Engineer: The target is an AtuA-like ferredoxin-fold domain-containing protein from Bacillota.

Target sequence: MARVALRGYCQVRSGDKGDTLDLTVFAPNDGFYRALEEQLTPAAVLEHFRGLARGPAEVYPLPRVRGIKIVLRNALGGGGPASLRLDAQGKSLAAAMLRMTVEVPDEVLAATPFMRPPRAVLQAPGE

Starting nanobody sequence: QVQLQESGGGLVQAGGSLRLSCAASGTISRNNIMGWYRQAPGKERELVASITTNHITRYADSVKGRFTISRDNAKNTVYLQMNSLKPEDTAVYYCAVIEYGRYTSADYKEYWGQGTQVTVSS

Analyst: All structures and outcomes here are computed predictions, plausible but untested by experiment.

Engineer: Numbering each chain sequentially, the first round edits the binder with T53S+S105A+A106S. What happens?

Analyst: It is predicted to bind far worse, so the start remains the incumbent. In CDR3, S105 rests on target L46 and hydrogen-bonds to the backbone of target A57, while A106 leans on target P56. T53 in CDR2 has no stable contact. The variant cannot be placed reliably. Losing the S105 hydroxyl may matter, but that edit is not isolated.

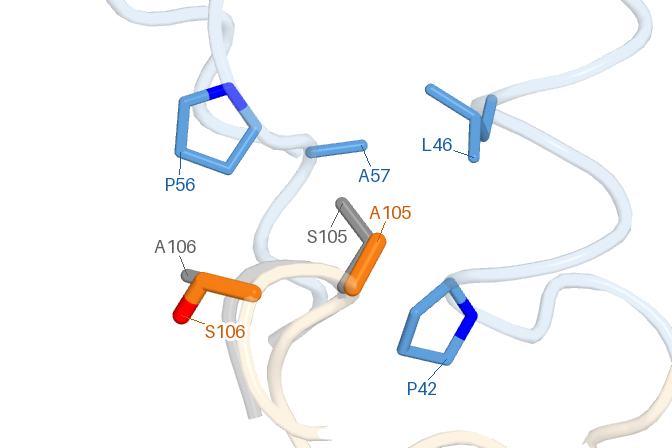
Binder edits S105A+A106S near target L46, P56 and A57, with old side chains gray, new ones orange and target residues blue. In every panel, a dashed line is a polar contact in that particular model; the description keeps to bonds found in a majority of the models.

Engineer: What about R30G+N32F in CDR1?

Analyst: The score is about level, and the incumbent stays. R30 lies against target E38 and hydrogen-bonds to its backbone, whereas glycine only grazes target T41. Binder position 32 just brushes target A43 with either side chain. The arginine's contacts therefore seem dispensable, at least alongside F32.

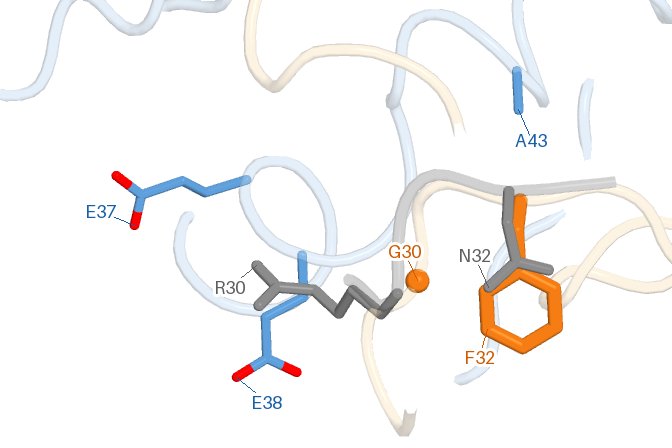
Binder edits R30G+N32F near target E37, E38 and A43.

Engineer: And Y100F in CDR3?

Analyst: That is inferior by the score, so Y100 stays. Both rings sit against target A43 and L46. The edit removes only a hydroxyl, and the contacts do not explain why it matters.

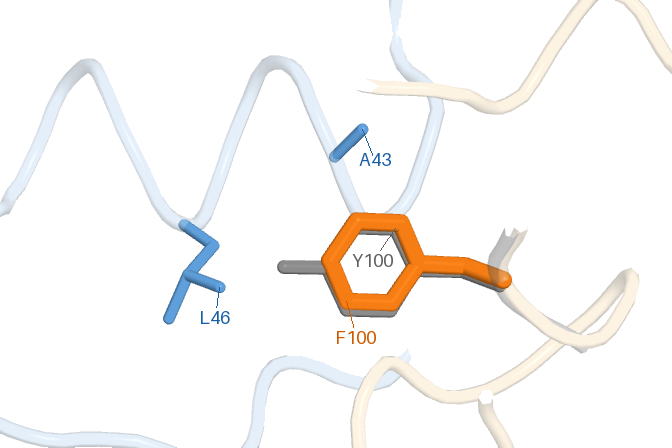
Binder edit Y100F beside target A43 and L46.

Engineer: How does R30Q+S105D fare?

Analyst: Predicted binding is far worse, and neither edit is kept. The incumbent uses R30 at target E38 and S105 at target L46 and A57; the variant has no dependable pose. Aspartate may be a poor partner for a backbone carbonyl, since it cannot donate a hydrogen bond as serine does, though R30Q could contribute.

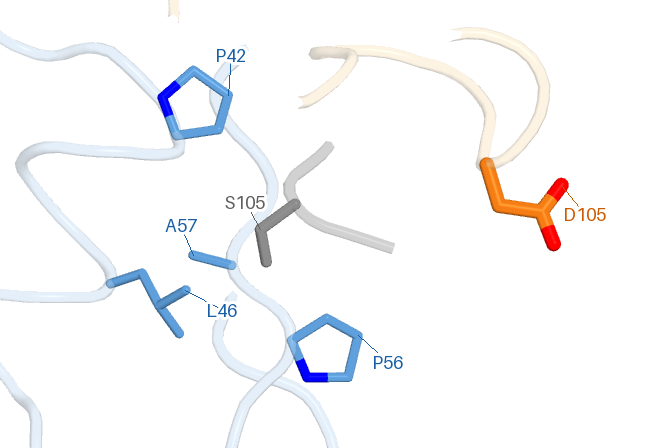
Binder edit S105D, overlaid on the earlier pose, near target L46, P56 and A57.

Engineer: What comes of G101P+A106Y, both in CDR3?

Analyst: It is predicted to bind better and becomes the incumbent. Y106 keeps alanine's contact with target P56 and reaches target E58, adding packing and a hydrogen bond. P101 loses glycine's faint touch on target P42 but may stiffen the loop. Either edit could be responsible.

Elsewhere, binder R102 gains a salt bridge to target E37 and a hydrogen bond to its backbone, and binder Y103 also bonds to E37. In exchange, binder N31 loses its hydrogen bond to target T41, and binder I33 and Y100 leave target E47 and L46, respectively.

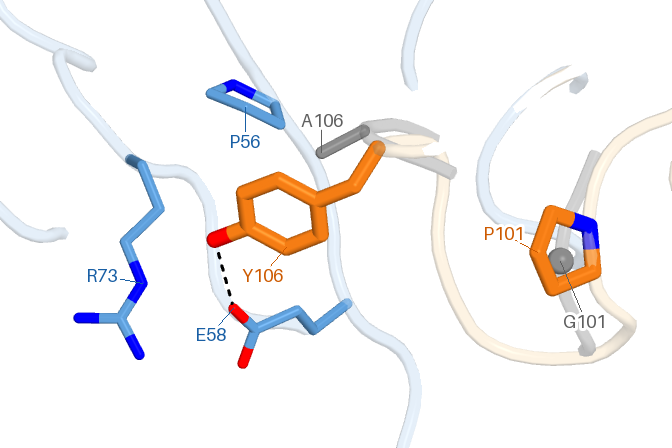
Binder edits G101P+A106Y with target P56, E58 and R73.

Engineer: Next is T52P+R102Y+Y106R.

Analyst: It is far inferior by the score and is discarded. The edits replace CDR2's T52, which nestles against target A44 and E47, along with the side chains pairing R102 with target E37 and Y106 with target P56 and E58. No trustworthy pose emerges. Lost charge pairing, lost ring packing and a backbone distorted by proline are all possible causes.

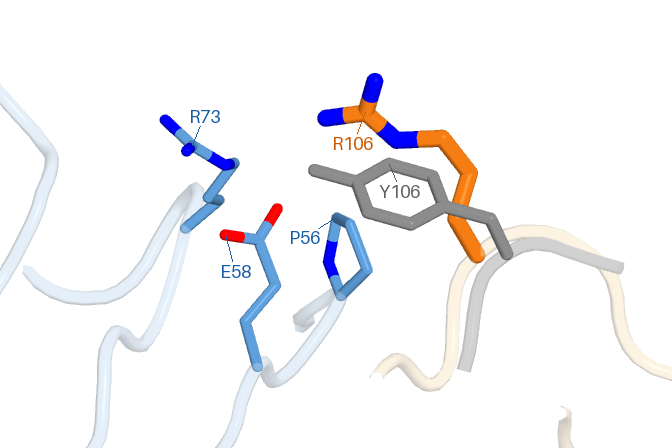
Binder edit Y106R near target P56, E58 and R73.

Engineer: What does T53H+I56P do in CDR2?

Analyst: The variant is predicted to bind far worse, and the incumbent holds. T53 only skims target T41, but I56 lies across target A44, E47 and H48. Proline might disrupt that stretch of backbone, or histidine might crowd the interface; the new placement is too uncertain to tell.

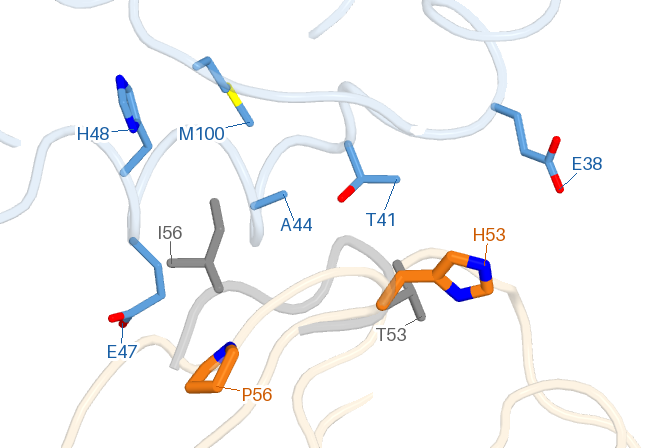
Binder edits T53H+I56P, overlaid on the earlier pose, near target T41, A44, E47 and H48.

Engineer: And N31L alone, in CDR1?

Analyst: By the score it is far inferior, so N31 stays. Asparagine fits against target T41 and P42 and hydrogen-bonds to the backbone of target A43, at the start of a helix. Leucine is similar in size but cannot make that bond, and it yields no convincing pose. This suggests the polar amide helps anchor the loop.

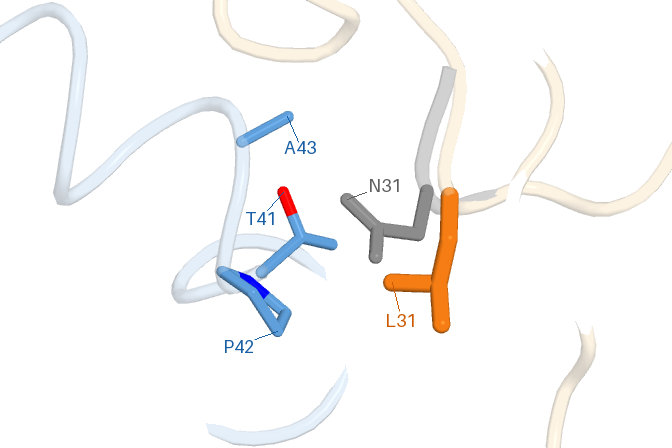
Binder edit N31L, overlaid on the earlier pose, beside target T41, P42 and A43.

Engineer: How about T52V+I56L+Y103W?

Analyst: This one is superior by the score, and all three edits carry forward. In CDR3, W103 keeps the backbone-to-backbone hydrogen bond with target V59 and the packing against target V59 and P61. Its larger ring lies on target E37, where tyrosine made a hydrogen bond. V52 contacts target A43 and A44 instead of A44 and E47, while L56 retains only A44 of isoleucine's partners.

Binder N54 gains hydrogen bonds to target R3 and E103, and binder H55 to R3. Lost are N54's bond to the backbone of target T101, binder I33's contact with target A43, and binder R102's salt bridge. A closer nonpolar fit may explain the gain, but no single edit can take credit.

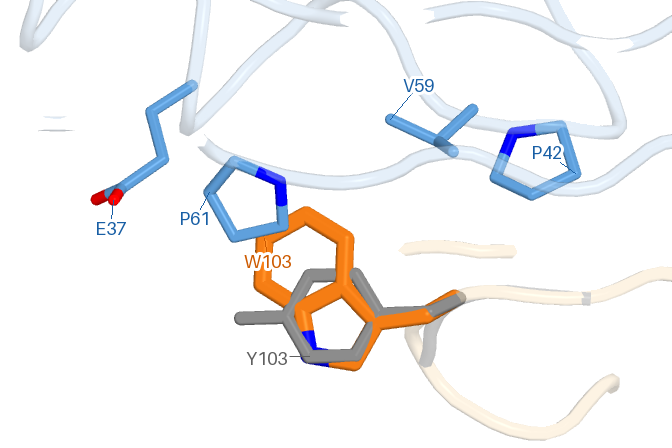
Binder edit Y103W with target E37, P42, V59 and P61.

Engineer: What follows from N31G+S105E?

Analyst: Binding is predicted to be far worse, and the pair is dropped. Glycine removes the side chain that meets target T41, P42 and A43, while glutamate puts a long, charged group where serine bonds to target A57. The variant's position is unresolved, and either change could be the cause.

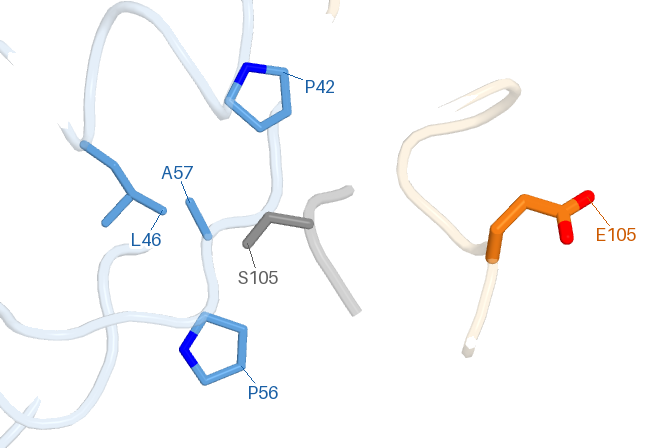
Binder edit S105E, overlaid on the earlier pose, near target L46, P56 and A57.

Engineer: And Y108P in CDR3?

Analyst: It is predicted to bind better and takes over as the incumbent. Neither tyrosine nor proline has a lasting contact with the target, so contacts do not explain the gain. Proline may help hold the loop in a suitable shape.

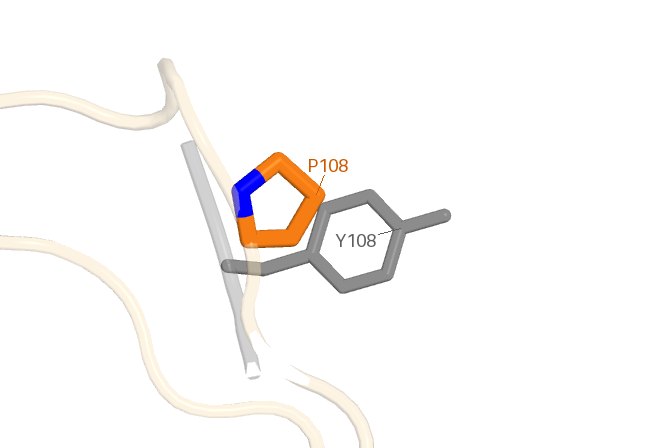
Binder edit Y108P, with no target residue close enough to draw.

Engineer: What happens with W103L+Y106S?

Analyst: The result is far inferior by the score, so both aromatics stay. L103 keeps the backbone bond to target V59 and contact with target P61, but no longer packs against target E37 or V59. S106 scarcely reaches target P56 and loses target E58. Binder R102 also loses its bond to E37's backbone, although binder S105 gains contact with target P42. The smaller side chains probably cover this surface too sparsely.

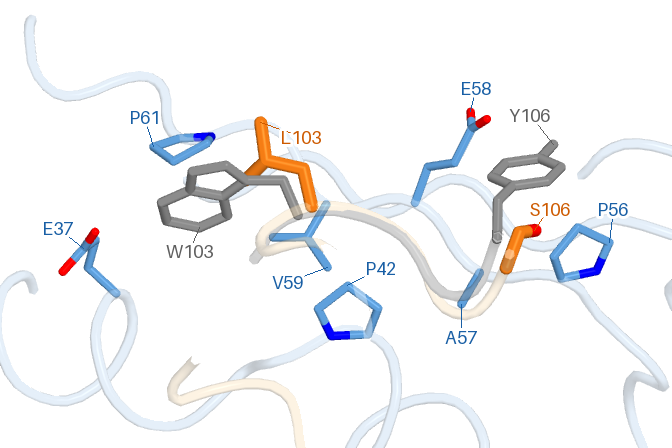
Binder edits W103L+Y106S with target E37, P56, E58, V59 and P61.

Engineer: How does L56M+S105D compare?

Analyst: It is predicted to bind far worse and is set aside. In the incumbent, L56 now rests on target A44 and E47, and S105 bonds to target A57's backbone. The variant cannot be positioned with confidence. That echoes the earlier S105D round and casts suspicion on aspartate, without clearing methionine.

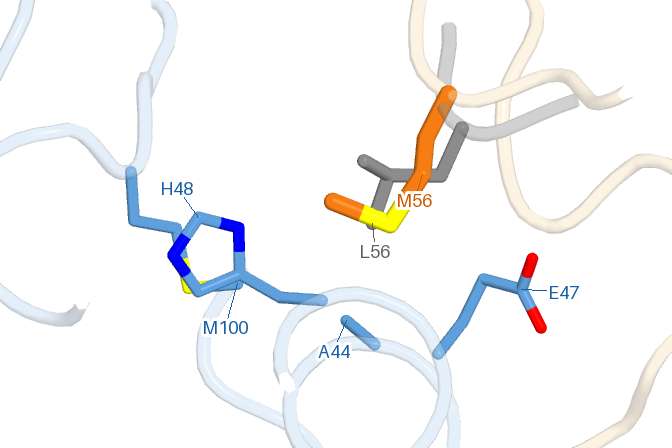
Binder edit L56M near target A44, E47 and H48.

Engineer: What about T57N in CDR2?

Analyst: The score is essentially unchanged, and T57 stays. Either residue only grazes target E47. Binder L56 gains contact with target H48, while hydrogen bonds disappear from binder N54 to target R3 and E103, and from binder H55 to target T101. Those bonds may contribute little.

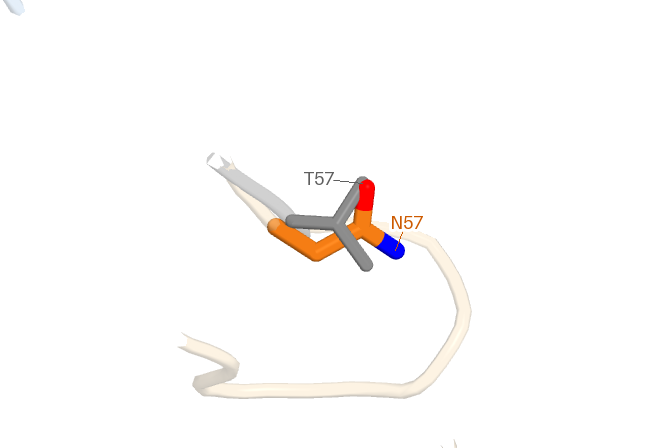
Binder edit T57N, with no target residue near enough to show.

Engineer: And V52Y+S105F?

Analyst: It is far inferior by the score, leaving the incumbent in place. V52 fits against target A43, A44 and E47, and S105 sits close to target A57's backbone. No reliable pose appears with the rings, which may be too bulky for one site or both.

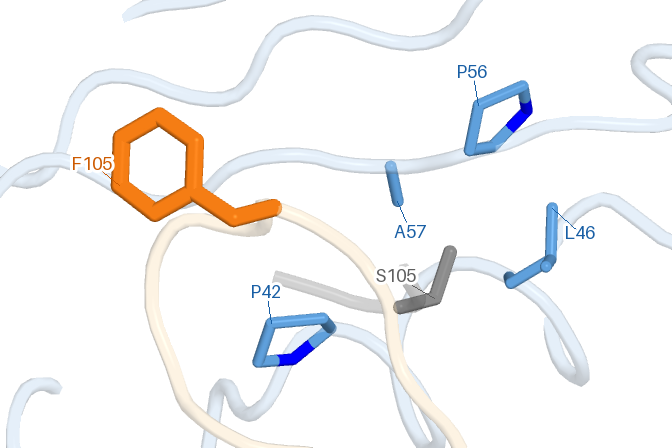
Binder edit S105F, overlaid on the earlier pose, near target P42, L46 and A57.

Engineer: Which design is best overall?

Analyst: The one carrying T52V+I56L+G101P+Y103W+A106Y+Y108P. It is predicted to bind far better than the start, with a confidently modelled interface.

Final sequence: QVQLQESGGGLVQAGGSLRLSCAASGTISRNNIMGWYRQAPGKERELVASIVTNHLTRYADSVKGRFTISRDNAKNTVYLQMNSLKPEDTAVYYCAVIEYPRWTSYDPKEYWGQGTQVTVSS

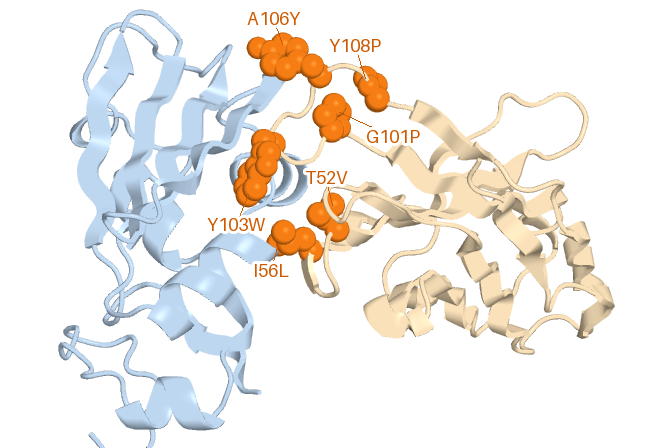
The final complex, with the target pale blue, the binder pale orange and side chains that differ from the start as orange spheres.

Engineer: What does this target want from a binder?

Analyst: The predictions favor a CDR3 that pairs its backbone with the target strand at A57 and V59, with large aromatics alongside: W103 over target E37, V59 and P61, and Y106 at target P56 and E58. Between them they favor a small hydrogen-bond donor, S105. Every variant replacing it fares far worse, though each also carries another edit.

Around the target's P42 to E47 helix, they favor binder N31's amide, tyrosine over phenylalanine at 100, and aliphatic V52 and L56, which arrive together with W103. Proline at 108, and possibly 101, helps without steady contact. Binder R30 and the polar bonds from N54 and H55 look less essential.

They argue against removing the amide at binder position 31, placing acids or bulk at 105, and shrinking 103 and 106 together. Proline at 52 or 56 and a large ring at 52 also look risky, although that evidence comes only from combined edits.